User: My target is the small ribosomal subunit protein bS6 from Verrucomicrobiae, and I have a minibinder of 86 residues. What site does it cover?

Target sequence: MKRKYEGVYVLKMQGQEEGVEEMVGSITKELESSGAALEQIDRLGRREFANTNHAKQSHGYYVQFQFEAEPAAIENVEARLKLNDQVMLQHYRRL

Starting binder: MEEVVEELVRYQQILSRENGVRPMPDSELRRLLREVIRDVRSKEKPDDAVIGEVVQKYMDQTDNKVVIFILMILYVNIRREYRARQ

Predicted complex (target, then binder):
Amino acid sequence: MKRKYEGVYVLKMQGQEEGVEEMVGSITKELESSGAALEQIDRLGRREFANTNHAKQSHGYYVQFQFEAEPAAIENVEARLKLNDQVMLQHYRRL
Amino acid sequence: MEEVVEELVRYQQILSRENGVRPMPDSELRRLLREVIRDVRSKEKPDDAVIGEVVQKYMDQTDNKVVIFILMILYVNIRREYRARQ
Repeated sequence: MKRKYEGVYVLKMQGQEEGVEEMVGSITKELESSGAALEQIDRLGRREFANTNHAKQSHGYYVQFQFEAEPAAIENVEARLKLNDQVMLQHYRRL
Repeated sequence: MEEVVEELVRYQQILSRENGVRPMPDSELRRLLREVIRDVRSKEKPDDAVIGEVVQKYMDQTDNKVVIFILMILYVNIRREYRARQ
């Protein structure tokens, strides 16, 4: 039985936002390929990490998805996105 | 909102280990998250922008990337609660 979920993601930024839309598309593809029905995407924006040096990443882009999916699909999406080094963090919550 | 707070306290331990970050003690994180919620509730008409400003204040006080992520998740959940009151 499908349930409503939210997924919150932190996407890697290398000082530019141009790759963000490509990653949003990739997350969309992973969700839909696992049987999720997308309802909403909210681009929460860039956030800086206050205590990092310039040699390491100091920025992340936050995005929130709302979707309906079978509970089992969440494990699959999470496992697949963990293999993508552009997704720094991911969190899922049933609504 | 207490359910969300306890969920996020549990998730900090998992996320911190996965990311090689020292976790904030559970009691300290719980206190922080409750303070954010209380701060938002002290505002007269908290819309998305007001909630975001409050949460950003707390995000600016730490360099722990897991805590920052947890605060963003809290923001999304506080925002959802206030939108549901419409």

Model: It covers a face of the target built mostly from strands. Hydrophobic and aromatic target residues, including V8, V10, Y62, L89 and H91, lie alongside charged ones such as E6, D42 and R93, while a loop contributes F49 and a helix contributes K82. The binder lays helix 4 against this face, with further contacts from helices 1 and 3. All structures and changes in binding described here are computed predictions, not measurements.

User: What happens when the binder takes I14R and I68A together?

Model: Predicted affinity is much higher than for the starting design. In binder helix 1, I14 has no consistent partner, whereas R14 forms a salt bridge with target E78. In helix 4, A68 rests against target F49 as the isoleucine does. The adjoining binder loop also gains hydrogen bonds, between the backbones of T62 and target A50, and from D63 to target T52.

A smaller residue at 68 may let that loop settle closer, but the effects of the two substitutions cannot be separated. Both carry forward into the parent, the design on which the next is built and against which it is compared.

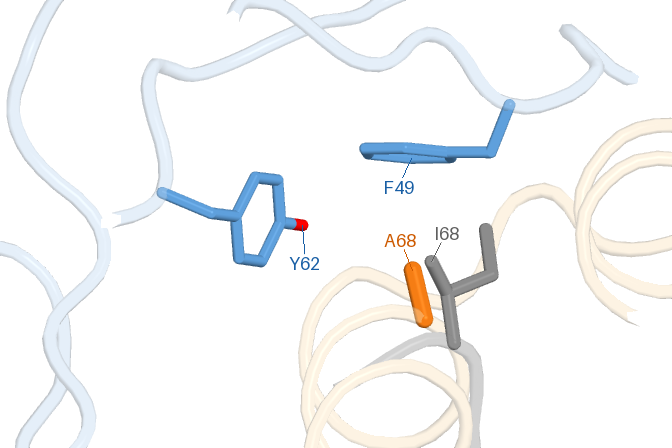
Binder substitution I68A near target F49 and Y62, with the old side chain in gray, the new one in orange and target residues in blue. Throughout, dashed lines are the polar contacts of just the one model drawn; some don't hold up in repeat predictions, and the text doesn't count them.

User: How does E7I fare?

Model: It is disfavored by the calculation. E7, in binder helix 1, lies against target R93 and forms a salt bridge with it, while isoleucine makes no lasting contact. Binder L15 also loses touch with target L89, and binder N77 loses its hydrogen bond to target E6. The missing charge pair is a likely cause, and the parent keeps E7.

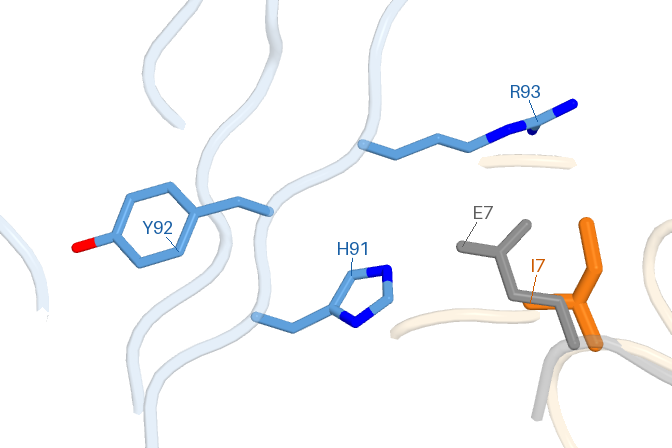
Binder substitution E7I, with target H91, Y92 and R93.

User: And E7V combined with T62V?

Model: This pair is expected to hurt. Valine at 7 gives up the salt bridge to target R93, and the bond from binder N77 to target E6 disappears again. In the binder loop, V62 keeps the hydrogen bond to target A50, which needs only backbone atoms. That points toward position 7 as the cause, although this design does not isolate it. Neither substitution is kept.

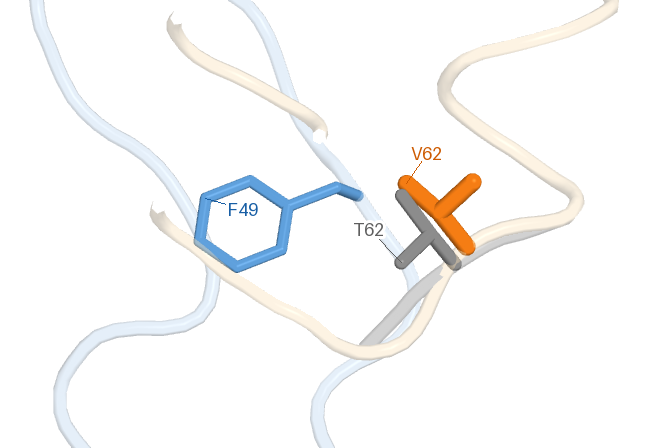
Binder substitution T62V beside target F49.

User: What about T62F alone?

Model: Predicted affinity is about the same. Phenylalanine also preserves the backbone bond to target A50, though neighboring binder D63 loses its hydrogen bond to target T52. Position 62 seems to work mainly through its backbone, which would explain why such a different side chain is tolerated. The parent retains T62.

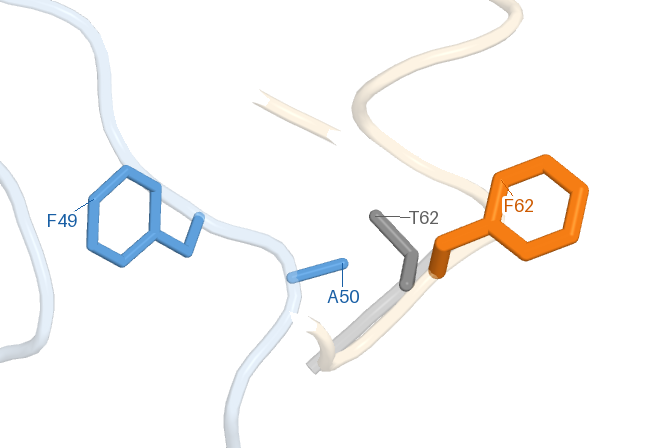
Binder substitution T62F, with target F49 and A50.

User: What do A68G and R79E do together?

Model: They are strongly disfavored by the calculation. In binder helix 4, R79 forms a salt bridge with target D42, and glutamate puts a negative charge beside that aspartate instead. G68 only grazes target F49. Binder F69 loses contact with target V8 and Q90, and binder D63 loses its bond to target T52. New contacts from binder Y75 to target L44 and binder V76 to target V8 do not make up the difference.

Charge repulsion and glycine's tendency to destabilize helices could both contribute. The parent is unchanged.

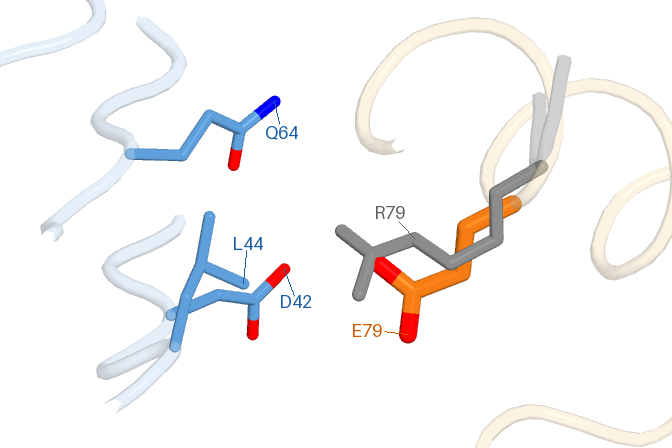
Binder substitution R79E, with target D42, L44 and Q64.

User: What is the result of D60K?

Model: It is expected to help. At this position in binder helix 3, aspartate only brushes target E48 and A50, and lysine makes similarly faint contact with those and with target F49. Binder M59 also gains contact with target Y62. No salt bridge appears, so the benefit may come from removing a negative charge near target E48. The design with K60 becomes the parent.

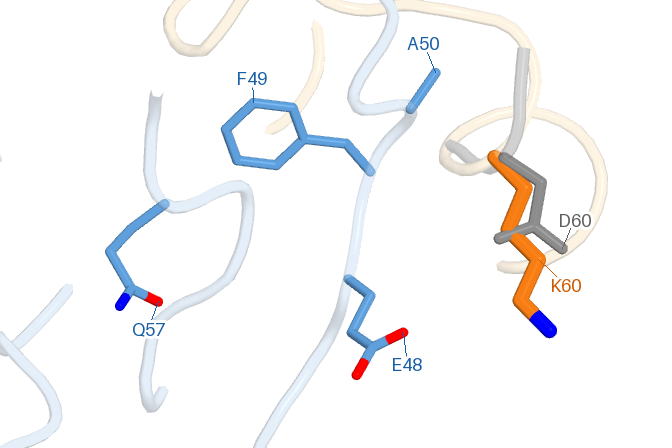
Binder substitution D60K, with target E48, F49, A50 and Q57.

User: And K60G at the same position?

Model: The calculation sees little difference. Glycine stays in the same marginal contact with target E48, F49 and A50. Since the lysine side chain can go at no clear cost, the earlier gain probably owes more to losing aspartate than to adding a positive charge. K60 stays in the parent.

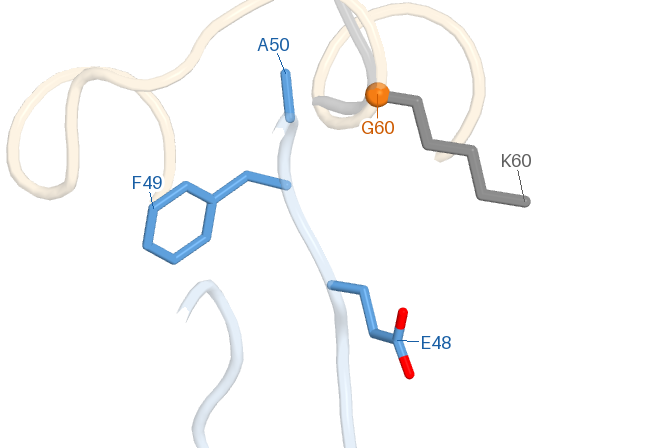
Binder substitution K60G, with target E48, F49 and A50.

User: How does D63E compare?

Model: It leaves predicted affinity essentially unchanged. In the binder loop, D63 sits against target A50 and T52 and forms a hydrogen bond with the latter. The longer glutamate touches both but lacks the bond, suggesting that this bond adds little. The parent keeps D63.

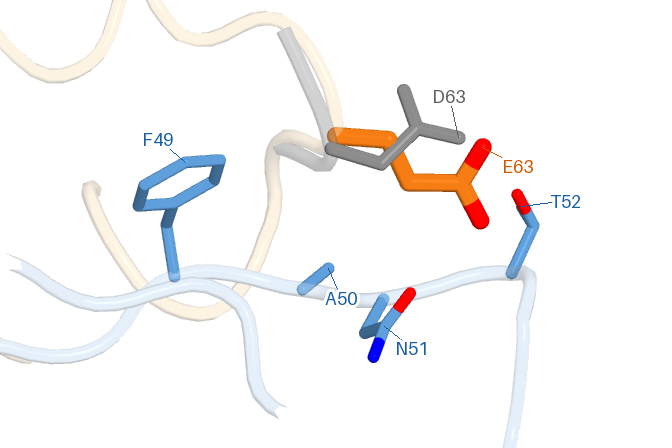
Binder substitution D63E, with target F49, A50, N51 and T52.

User: What does R79M do?

Model: Predicted affinity is lower. In the parent, R79 makes a salt bridge with target D42 and a hydrogen bond to target Q64. Methionine is long but uncharged, and it merely skims target D42 and L44. Binder R83 picks up a salt bridge to D42, apparently without replacing all that R79 provides. The substitution is dropped.

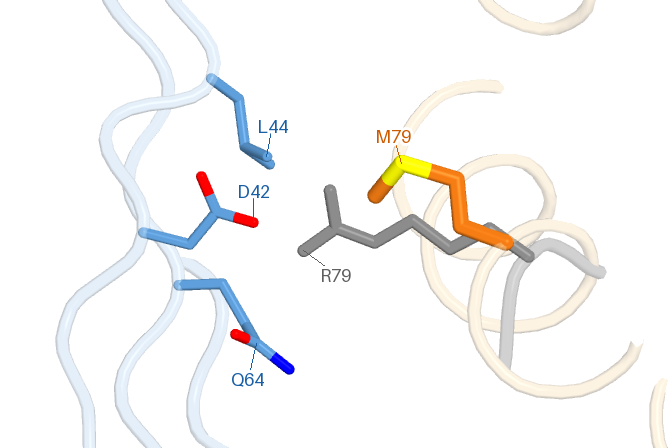
Binder substitution R79M, with target D42, L44 and Q64.

User: What about R14K?

Model: This one is roughly neutral in the calculation. In the current parent's model, R14 lies near the positive charge of target K82, and its earlier salt bridge to target E78 is absent. Lysine makes that bridge while remaining close to K82. Either basic residue appears acceptable, and the bridge alone does not track the outcome. R14 remains.

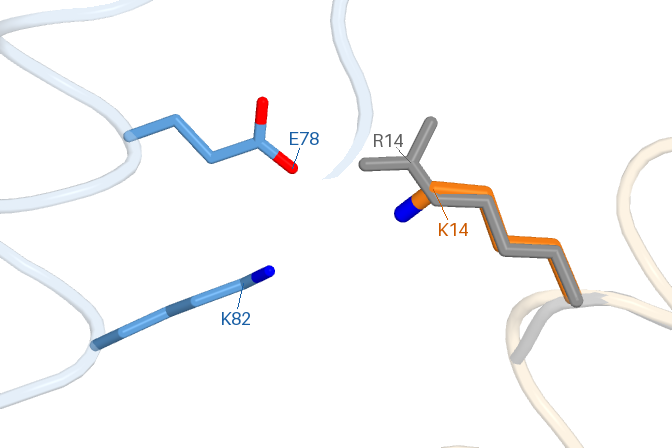
Binder substitution R14K, with target E78 and K82.

User: How does a design with E7R and R79A do?

Model: It is disfavored by the calculation. R7 touches target R93, but like charges now meet where the parent has a salt bridge. Alanine at 79 gives up the links to target D42 and Q64. Elsewhere, binder Y11 gains a hydrogen bond to target H91 and binder Y75 meets target L44, while binder D63 loses its bond to target T52 and binder F69 loses contact with target Y9.

Both substitutions remove complementary charges, so both plausibly contribute. Neither carries forward.

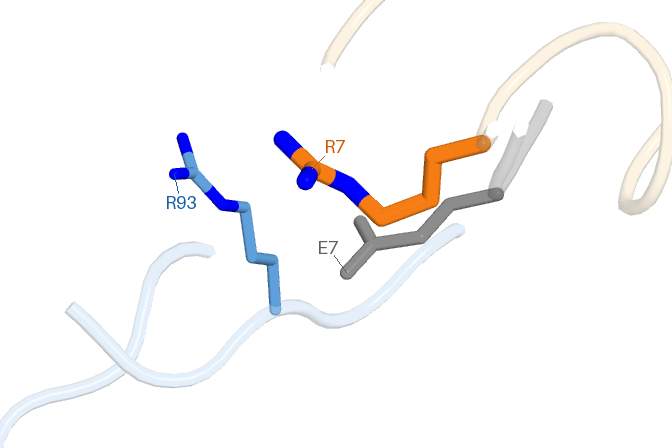
Binder substitution E7R beside target R93.

User: What happens with I73V?

Model: The calculation strongly favors it. Both isoleucine and valine sit against target V8 and H91 from binder helix 4, so the contacts do not explain the gain. Valine is one carbon smaller and may fit a tight space with less strain, but that is an inference. This design becomes the parent.

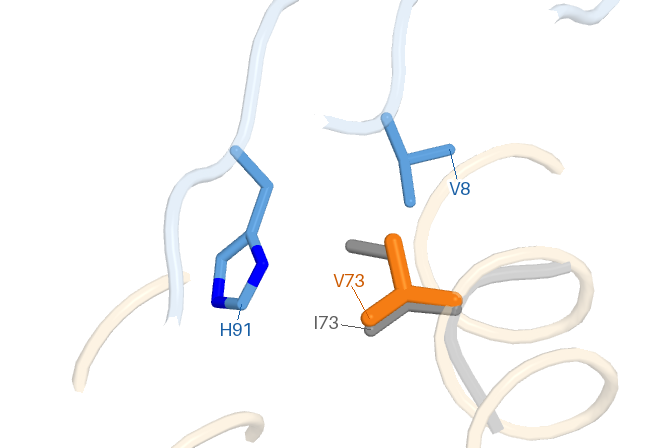
Binder substitution I73V, with target V8 and H91.

User: And V73H?

Model: Predicted affinity is much lower. Histidine still meets target V8 and H91 and also reaches target E6 and R93. Binder N77 gains a hydrogen bond to target R93, but binder Y11 loses its bond to the backbone of target Q90, and binder E18 ends up near the like charge of target E78. A larger, polar ring probably crowds this spot and disturbs its neighbors, so touching more of the target need not mean a better fit. V73 stays.

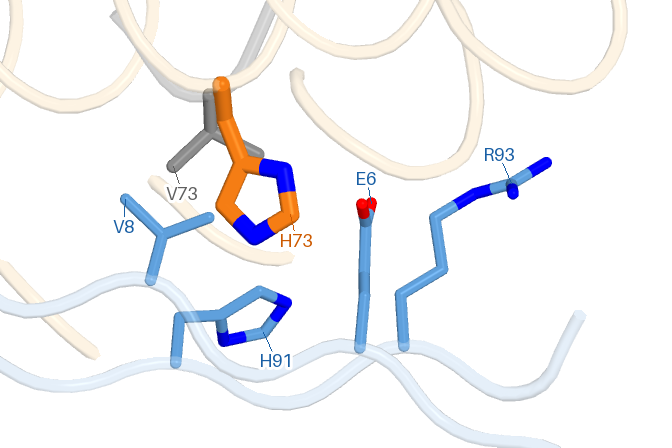
Binder substitution V73H, with target E6, V8, H91 and R93.

User: What about M72V with N77Y?

Model: Together they are expected to hurt considerably. In binder helix 4, M72 stretches across target L44, R47 and Y62, while the shorter valine reaches only Y62. Tyrosine at 77 trades the hydrogen bond to target E6 for one to target H91 and leans on target R93, which loses its close packing with binder E7. Reduced coverage at 72 and added bulk at 77 are both possible causes. The parent takes neither.

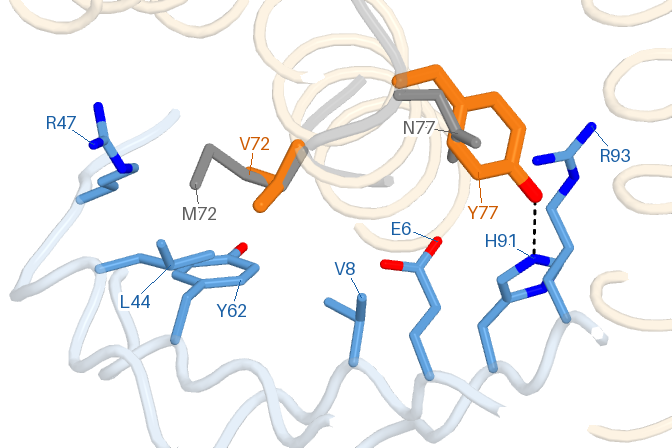
Binder substitutions M72V and N77Y, with target E6, V8, L44, R47, Y62, H91 and R93.

User: And K65M with N77H?

Model: Predicted affinity holds about level. In binder helix 4, M65 keeps lysine's contact with target F49 and adds target M88 and L89. H77 loses the hydrogen bond to target E6 and only lightly meets target R93. A gain may cancel a loss, or both effects may be small. K65 and N77 remain in the parent.

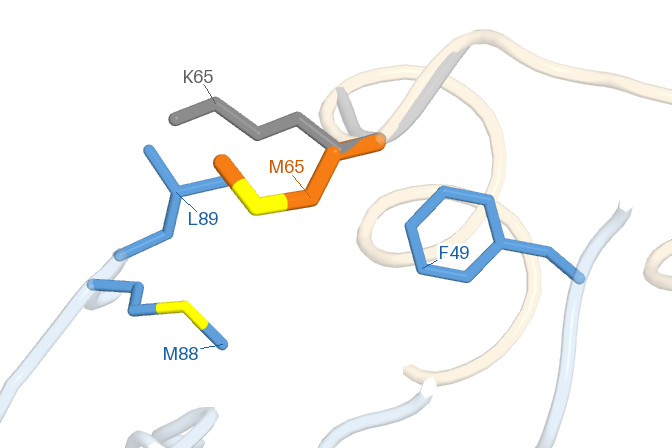
Binder substitution K65M, with target F49, M88 and L89.

User: How does A68K fare?

Model: It is heavily disfavored by the calculation. Lysine contacts target F49 just as alanine does, but the surrounding interface changes. Binder Q56 and T62 lose their hydrogen bonds to the backbones of target E48 and A50, respectively, and binder M59 parts from target Y62. The long, charged side chain may wedge this region apart, which fits the absence of the T62 bond when isoleucine occupies 68. The parent keeps A68.

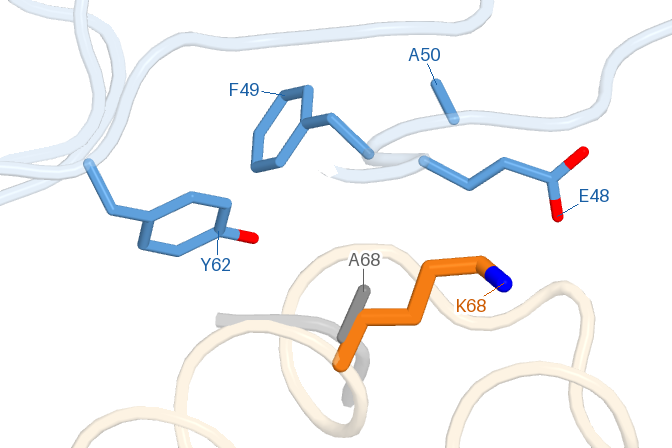
Binder substitution A68K, with target E48, F49, A50 and Y62.

User: What does F69E do?

Model: It gives far lower predicted affinity. From binder helix 4, F69 spreads over target V8, Y9, V10, Y62, L89, Q90 and H91. Glutamate retains only V10 and L89, and binder D63 no longer rests against target T52. The likely cost is losing a broad aromatic contact while placing a charge on a largely nonpolar patch. F69 is retained.

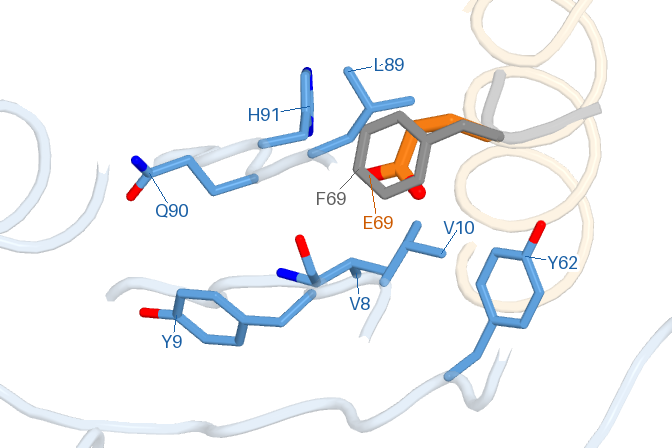
Binder substitution F69E, with target V8, Y9, V10, Y62, L89, Q90 and H91.

User: Which design comes out best overall?

Model: The one carrying I14R, D60K, I68A and I73V. Its predicted affinity is much higher than that of the starting binder, and its interface is modelled with confidence.

Final binder: MEEVVEELVRYQQRLSRENGVRPMPDSELRRLLREVIRDVRSKEKPDDAVIGEVVQKYMKQTDNKVVAFILMVLYVNIRREYRARQ

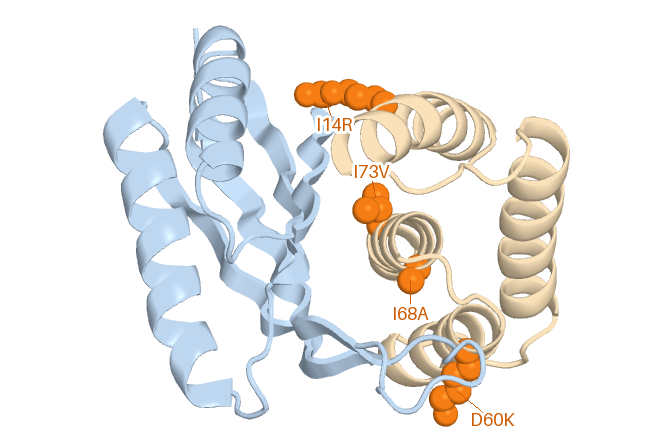
The whole final complex, with the target in pale blue, the binder in pale orange and side chains that differ from the start as orange spheres.

User: So what does this target want from a binder?

Model: The predictions favor a closely fitted hydrophobic face on binder helix 4. That means an aromatic F69 over the target's strands, a compact valine at 73 against target V8 and H91, and a small alanine at 68 beside target F49. The reach of binder M72 may matter too, though it is never changed alone.

Around that core, they favor complementary charges: binder E7 opposite target R93, and binder R79 opposite target D42. Arginine and lysine serve about equally at binder position 14, lysine or glycine is preferable to aspartate at 60, and loop positions 62 and 63 tolerate some variation.

On the binder, the predictions argue against a charge replacing F69, bulky polar side chains at 68 or 73, and removing or reversing the charges at 7 and 79.